Editing a nanobody against a DUF6922 domain-containing protein

The target, from the unclassified Parcubacteria group: MNPPLFRPELFWDVDVSKMDYEKSAKFIIGRVFDFGDVEDIKSATQYYGIHQLKTTAMKHVFASPKHLNFWSTILDIPLSQLSCTRKPSPPLPALFSMS

The starting nanobody, numbered sequentially along its chain: QVQLVESGGGSVQAGGSLRLSCAASGSTFSTYAVAWFRQAPGKGREGVAVIDGRTYYRDAVKGRFTISQDNAKNTLYLQMNSLKPEDTAMYYCAAIRGDILFAMKNLFSGKGYWGQGTQVTVSS

Computed backbone of the complex, before any changes:
Amino acid sequence: MNPPLFRPELFWDVDVSKMDYEKSAKFIIGRVFDFGDVEDIKSATQYYGIHQLKTTAMKHVFASPKHLNFWSTILDIPLSQLSCTRKPSPPLPALFSMS
Amino acid sequence: QVQLVESGGGSVQAGGSLRLSCAASGSTFSTYAVAWFRQAPGKGREGVAVIDGRTYYRDAVKGRFTISQDNAKNTLYLQMNSLKPEDTAMYYCAAIRGDILFAMKNLFSGKGYWGQGTQVTVSS
């Protein structure tokens, strides 16, 4: 694997010299989920395969609800099987909570 | 239609602290992915800290810098402790709508809204 599979901006915050595509698969796939674009998604799917992406997604804590909705659709995983760092607070129902 | 204005830069001796502020107008930060970038003379612009659902830090600043935001004041902060001469740079505040897909890719490509920057100089 001499040419890079992913753009270097994906890993701007870590030392990439310590990364191994197999040993760091969970981290790399998680970064694609949170920071990736269309090309990174294609590269991850080609290298790791859709099964490994799905398995990783079900253990991943996504950055936001927008990431959950996107990846739920792309990977065909129900939203109930995914999680993110923030639970949106439900708004109080105006009709019944405004006593 | 967000306008960003940085402040809080200045000169400090190594080991000192500064707190940068970025005031936003035209829209609220609560729906945006927001970040601090920096650029030293003759070097490329680099990411320092990002908030997009969670926080991320360049390895060289982890444990020393803290990004935060105050939605009531519509302001982004960067608390910089234990400053080193290598932290000398022009620091930029940046923001992009957080509800767009690929917000981070676009922000790192120079898209979104950017302030004019505030200079931080750290002398030994």
């Amino acid at each position: 694997m001499n040419p890079p599979l992913f753009r270097p901006e994906l890993f701007w915050d870590v030392d990439v010299s310590k990364m191994d595509y197999e040993k760091s698969a969970k981290f790399i796939i998680g970064r694609v989920f949170d920071f990736g674009d269309v090309e990174d998604i294609k590269s991850a799917t080609q290298y790791y395969g859709i099964h490994q992406l799905k398995t990783t997604a079900m253990k991943h804590v996504f950055a936001s609800p927008k990431h959950l909705n996107f990846w739920s659709t792309i990977l065909d995983i129900p939203l109930s099987q995914l999680s993110c760092t923030r639970k949106p607070s439900p708004p109080l129902p105006a009709l019944f909570s405004m006593s | 239609q967000v306008q960003l204005v940085e402040s809080g830069g200045g000169s400090v001796q190594a080991g000192g602290s500064l707190r940068l502020s970025c005031a936003a107008s035209g829209s609220t930060f609560s729906t945006y992915a927001v970040a601090w970038f920096r650029q030293a003379p003759g070097k490329g612009r680099e990411g320092v800290a990002v908030i997009d659902g969670r926080t991320y830090y360049r390895d060289a600043v982890k444990g020393r810098f803290t990004i935060s935001q105050d939605n009531a004041k519509n302001t982004l902060y960067l608390q910089m402790n234990s400053l080193k001469p290598e932290d000398t740079a022009m620091y930029y505040c940046a923001a992009i709508r957080g509800d767009i897909l690929f917000a981070m890719k676009n922000l790192f490509s120079g898209k979104g809204y950017w302030g004019q920057g505030t200079q931080v100089t750290v002398s030994s």

All structures and effects here were predicted by computation, and none was measured by experiment.

Step 1. We begin with tryptophan in place of the binder's Phe102, a CDR3 residue that rested on the target's Gly36, Asp37 and Val38. Modeling suggested that, upon this edit, the binder lost much of its affinity. No reliable pose emerged, perhaps because the larger ring did not fit so close to the target's backbone.

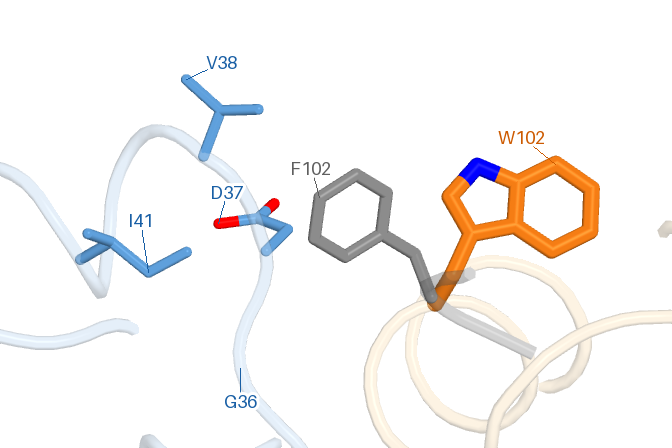
Tryptophan in place of Phe102, overlaid on the earlier pose near Gly36, Asp37 and Val38, with the old side chain gray, the new orange and target residues blue. In every panel, a dashed line is a polar contact in that particular model; some don't hold up in repeat predictions, and the text doesn't count them.

Step 2. Next came proline in place of Phe102, with asparagine in place of Arg54. That CDR2 arginine had a salt bridge to the target's Asp34, hydrogen-bonded to its Val61 backbone and touched its Ala63. Compared with the current lead, still the starting design, the pair was predicted to reduce affinity sharply. The complex could not be placed with confidence; losing the ring, the charge or both may have been responsible.

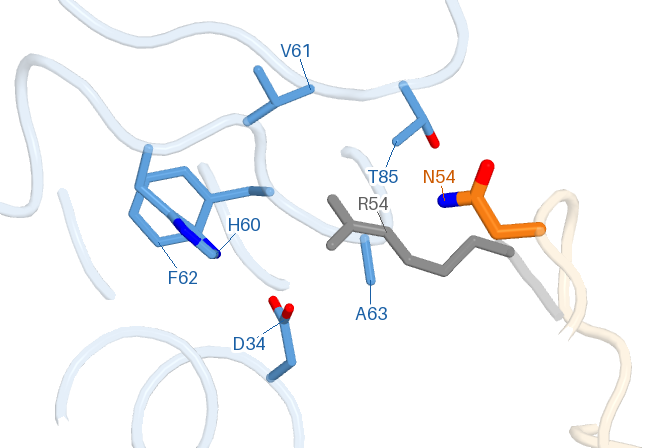
Asparagine in place of Arg54, overlaid on the earlier pose near the target's Asp34, Val61 and Ala63.

Step 3. CDR2 received phenylalanine in place of Asp52, which only grazed the target's Ala63 and His67. Carrying this edit, the binder formed a far stronger predicted interaction and became the current lead. The ring settled against the target's Phe35, Ala63 and His67, and the backbone of the binder's Leu101 gained a hydrogen bond to His67. This largely nonpolar patch probably suited a ring better than a carboxylate, which is costly to strip of water.

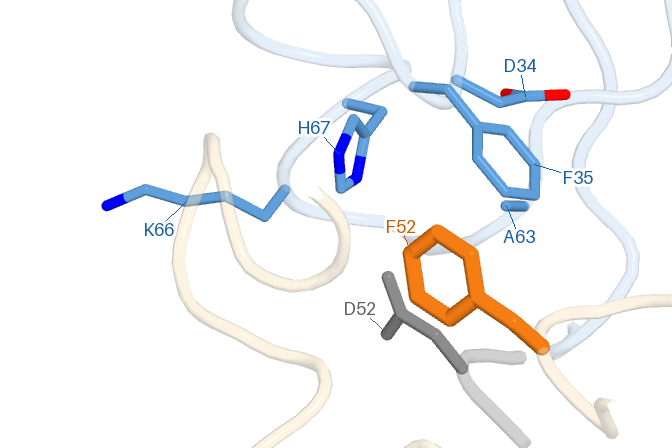
Phenylalanine in place of Asp52, with the target's Phe35, Ala63 and His67.

Step 4. We evaluated tyrosine in place of Gly53 with isoleucine in place of Tyr56. The glycine skimmed the target's Ala63 and Thr85, while Tyr56 lay against its Trp12, Arg31 and Phe35. This binder was predicted to bind much more weakly than the current lead. Tyr53 hydrogen-bonded to the target's Asp34, and Ile56 still reached Trp12 and Phe35, but the pose shifted. The binder's Arg54 lost its salt bridge and approached the target's positively charged Arg31, plausibly outweighing the gains.

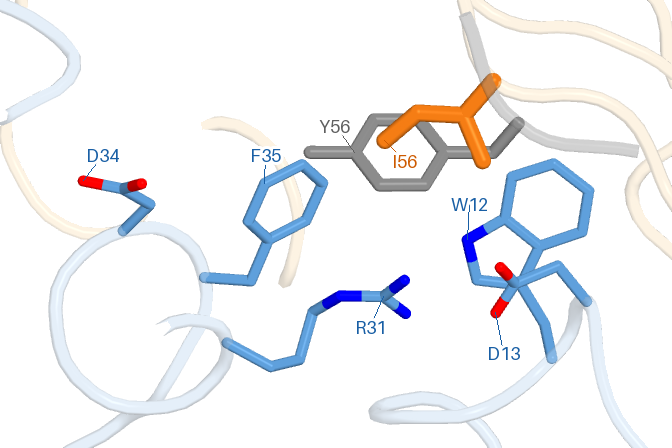
Isoleucine in place of Tyr56, with the target's Trp12, Arg31 and Phe35.

Step 5. This step combined tryptophan in place of Phe52 with leucine in place of Phe108, a CDR3 ring lying on the target's Glu9 and Trp12. The variant was predicted to bind far less tightly than the current lead. Trp52 kept the target's Ala63 and His67 but traded Phe35 for Asp34 and Ser64, and Leu108 merely brushed Glu9. The binder's Leu101 also lost its hydrogen bond. Either edit could have done the damage.

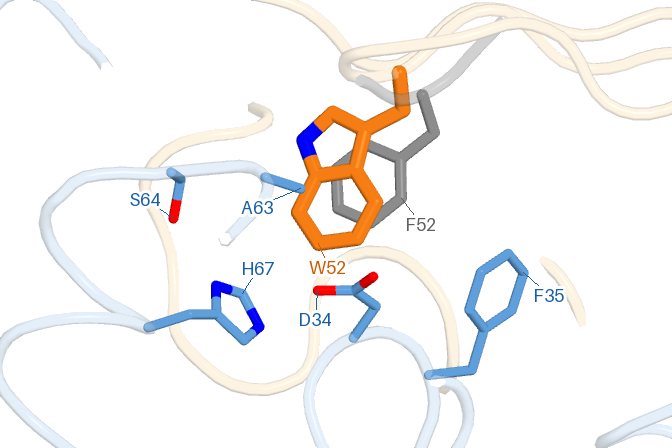
Tryptophan in place of Phe52, with the target's Asp34, Phe35, Ala63 and His67.

Step 6. Then came methionine in place of Tyr57 and tyrosine in place of Ile100. The old residues sat at the fringe, the first near the target's Trp12 and Asp13, the second near its Lys66 and His67. The predicted affinity exceeded that of the current lead, and both edits were kept. The pose moved, but both new side chains remained peripheral, so their contacts did not explain the gain.

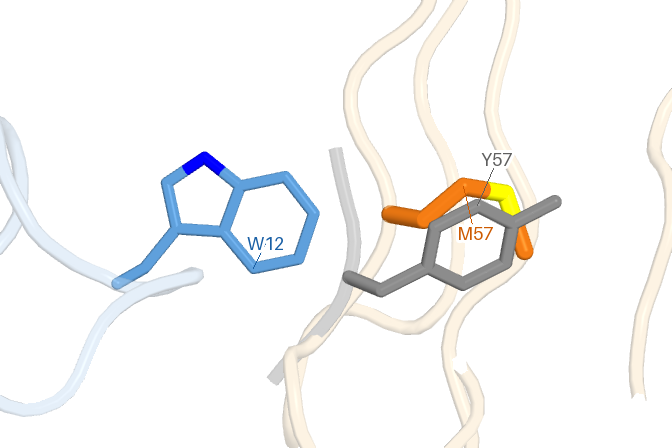
Methionine in place of Tyr57, near the target's Trp12.

Step 7. CDR3 took glycine in place of Asp99, which hardly reached the target's Lys66, and aspartate in place of Phe108, the ring on its Glu9 and Trp12. Modeling suggested a large loss of affinity, with no dependable pose. A carboxylate near Glu9 could have been repelled, though the missing ring or a looser loop might also have mattered.

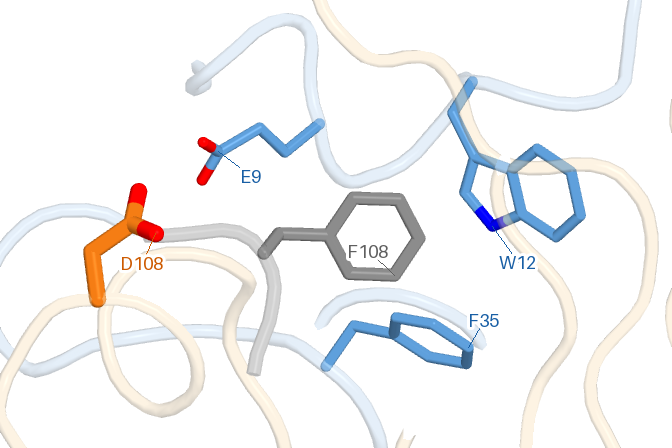
Aspartate in place of Phe108, overlaid on the earlier pose near the target's Glu9 and Trp12.

Step 8. We tried histidine in place of Phe102, which still covered the target's Gly36, Asp37 and Val38. Compared with the current lead, this was predicted to reduce affinity. The binder shifted, and His102 held no lasting contact. Taken with tryptophan's result, this suggested a site that favored both the size and the nonpolar face of phenylalanine.

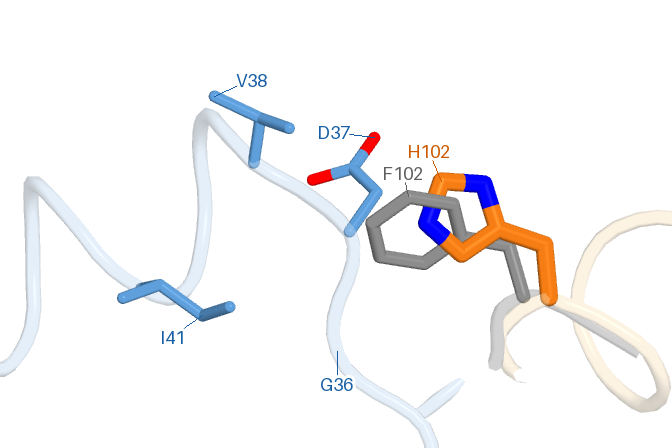
Histidine in place of Phe102, with the target's Gly36, Asp37 and Val38.

Step 9. Glycine in place of the peripheral Asp99 returned, now with methionine in place of Leu101. The leucine leaned on the target's His67 and Phe70, its backbone hydrogen-bonded to His67. Carrying both edits, the binder formed a weaker modeled interaction than the current lead. In a shifted pose, Gly99 made only glancing contacts and Met101 kept just Phe70. Losing the hold on His67 may have been the cost, whichever edit caused it.

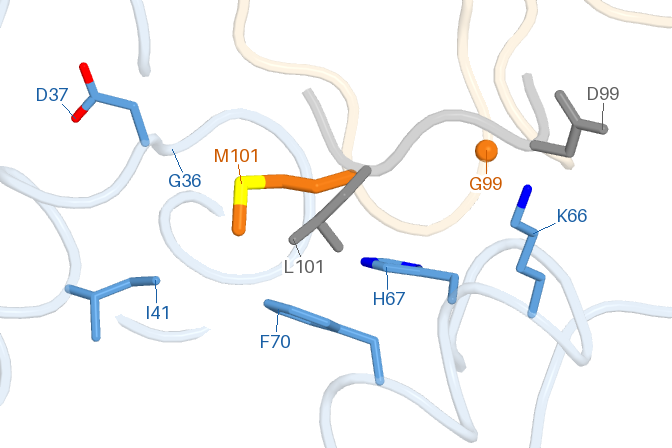
Methionine in place of Leu101 and glycine in place of Asp99, with the target's Lys66, His67 and Phe70.

Step 10. We evaluated alanine in place of Ile96, a CDR3 residue with no consistent target contact. This binder was predicted to bind about as strongly as the current lead, which stayed in place. Ala96 likewise stood clear of the target, probably explaining the tolerance, although the pose moved and the binder's Phe52 exchanged the target's Asp34 for Ser64.

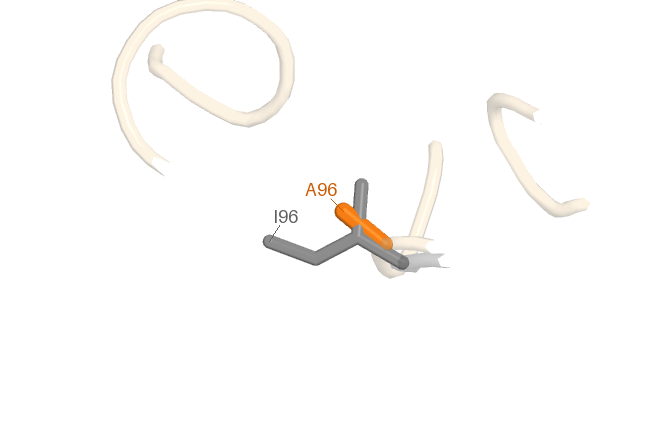
Alanine in place of Ile96, with no target residue close enough to draw.

Step 11. CDR2 received proline in place of Val50, which pressed against the target's Trp12. Taken alone, this variant was expected to bind far less tightly than the current lead. No trustworthy pose was found. Proline lacks a backbone amide hydrogen and may have distorted the strand supporting this contact.

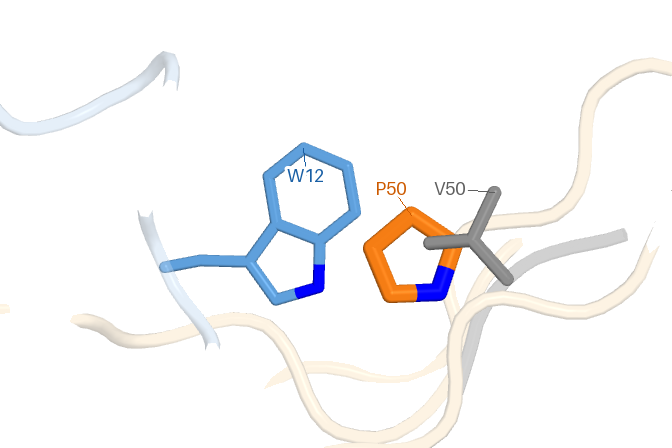
Proline in place of Val50, with the target's Trp12.

Step 12. Here we had aspartate in place of Phe52, restoring the original residue where the ring now touched the target's Asp34, Ala63 and His67. The computed affinity trailed that of the current lead by a wide margin. Asp52 found no stable contact, the pose moved, and the binder's Phe102 slipped off the target's Val38. As in step 3, the ring appeared to anchor the interface.

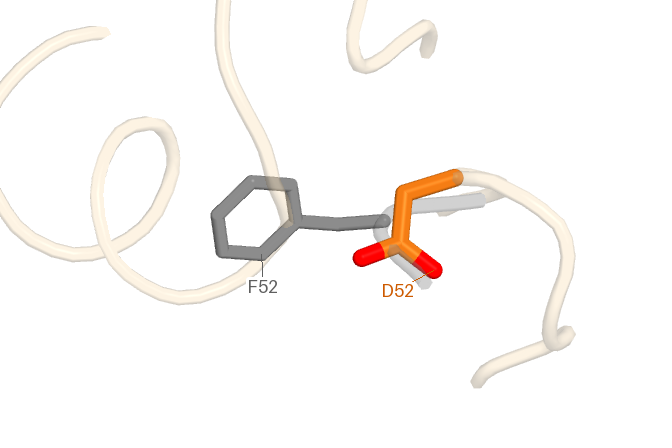
Aspartate in place of Phe52, with the old binder overlaid on the new pose and no target residue close enough to draw.

Step 13. Next was lysine in place of Met104, the CDR3 side chain resting on the target's Phe35. Modeling suggested that the binder lost a great deal of affinity, and its pose was uncertain. Lysine is similarly long and flexible, but its charge was probably unwelcome in a hydrophobic contact.

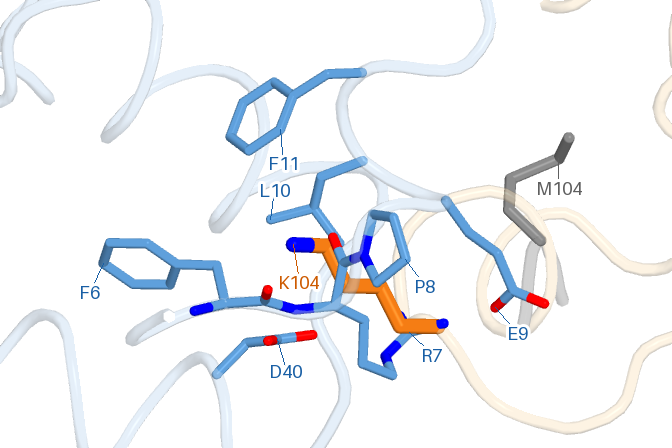
Lysine in place of Met104, overlaid on the earlier pose near the target's Phe6, Arg7 and Phe11.

Step 14. We tried threonine in place of Phe108, which lay on the target's Glu9 and Trp12. This edit was predicted to reduce affinity greatly relative to the current lead. Thr108 had no persistent contact, the pose shifted, and the binder's Lys105 left the target's Arg7. The short side chain presumably could not cover Trp12 as the ring had.

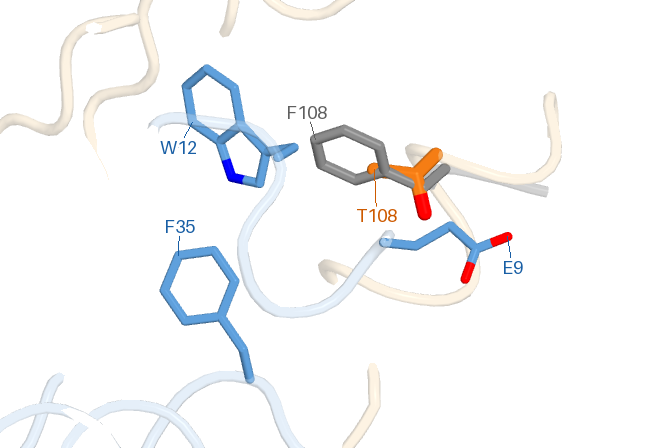
Threonine in place of Phe108, with the target's Glu9, Trp12 and Phe35.

Step 15. This step paired valine in place of Ala33, a CDR1 residue without regular target contact, with serine in place of Gly98, which skirted the target's Ser64 and His67. Carrying both, the binder formed a stronger predicted interaction and became the current lead. Ser98 hydrogen-bonded to the target's Arg86, and in the adjusted pose the binder's Phe52 and Leu101 picked up the target's Phe35 and Lys66, respectively. The new bond may have helped, but Val33, though still out of contact, could have shaped the loops.

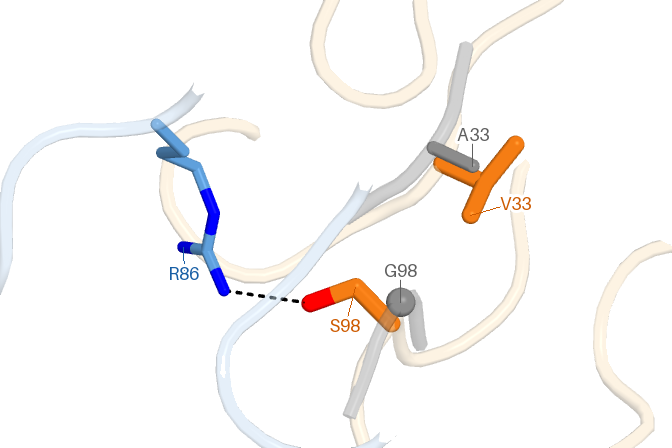
Serine in place of Gly98 and valine in place of Ala33, with the target's Arg86.

Step 16. We evaluated asparagine in place of Gly53, at the edge of the target's Ala63 and Thr85, with glutamine in place of Lys105, which touched its Arg7 and formed a salt bridge with its Asp37. This binder was predicted to bind more weakly than the current lead. Asn53 met Ala63 and Thr85, while Gln105 hydrogen-bonded to the target's Gly36 backbone. The lost salt bridge may have mattered, as may a shift that brought the binder's Asp59 near the target's like-charged Asp15.

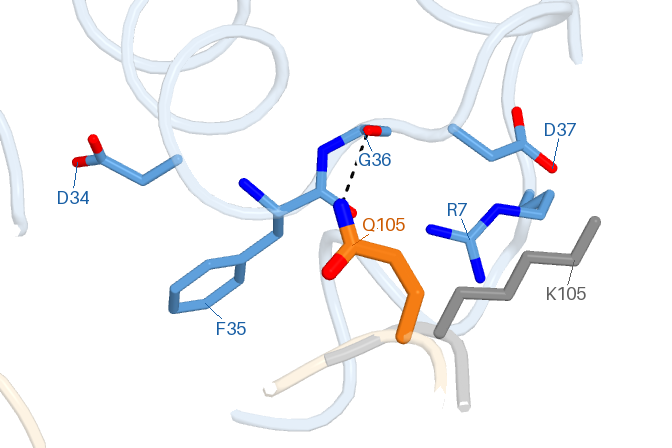
Glutamine in place of Lys105, with the target's Arg7, Gly36 and Asp37.

Step 17. CDR3 took asparagine in place of Phe108, then resting on the target's Trp12. Taken alone, this variant was expected to bind much less tightly than the current lead. Asn108 only grazed the target's Glu9, and the binder's Lys105 again lost the target's Arg7. Every replacement tried here, polar or not, pointed to a need for the aromatic ring.

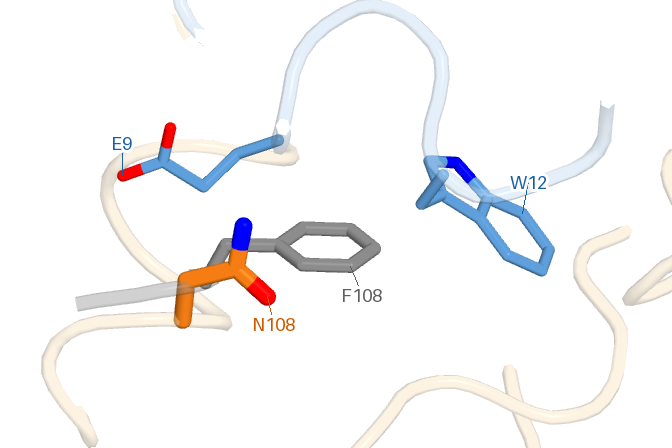
Asparagine in place of Phe108, with the target's Glu9 and Trp12.

The best design was therefore that of step 15, carrying Val33, Phe52, Met57, Ser98 and Tyr100. It had a confidently modeled interface and was predicted to bind far better than the start.

Its sequence: QVQLVESGGGSVQAGGSLRLSCAASGSTFSTYVVAWFRQAPGKGREGVAVIFGRTYMRDAVKGRFTISQDNAKNTLYLQMNSLKPEDTAMYYCAAIRSDYLFAMKNLFSGKGYWGQGTQVTVSS

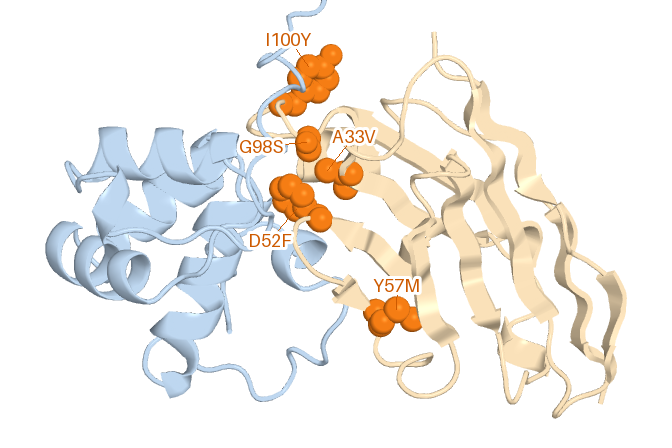
The final complex, with the target pale blue, the binder pale orange and side chains that differ from the start as orange spheres.

So what did this target want? Above all, the predictions favored phenylalanine at three binder positions: 52 against the target's Phe35, Ala63 and His67, 102 over its Gly36 to Val38, and 108 on its Trp12. The binder's Val50, Tyr56 and Arg58 also gathered around Trp12, while nonpolar Met104 met the target's Phe35 and Leu101 its His67 and Phe70.

Polar support came from the binder's Lys105 pairing with the target's Asp37, Ser98 bonding to the target's Arg86, and a backbone bond from Asp59 to the target's Asp13, though none was tested alone. The binder's Arg54 ended near the target's Arg31, a possible source of repulsion.

The predictions argued against changing those three rings, or putting a charge at 104 or proline at 50. Larger residues at 53 and glycine at 99 also fared poorly, but only in company with other edits.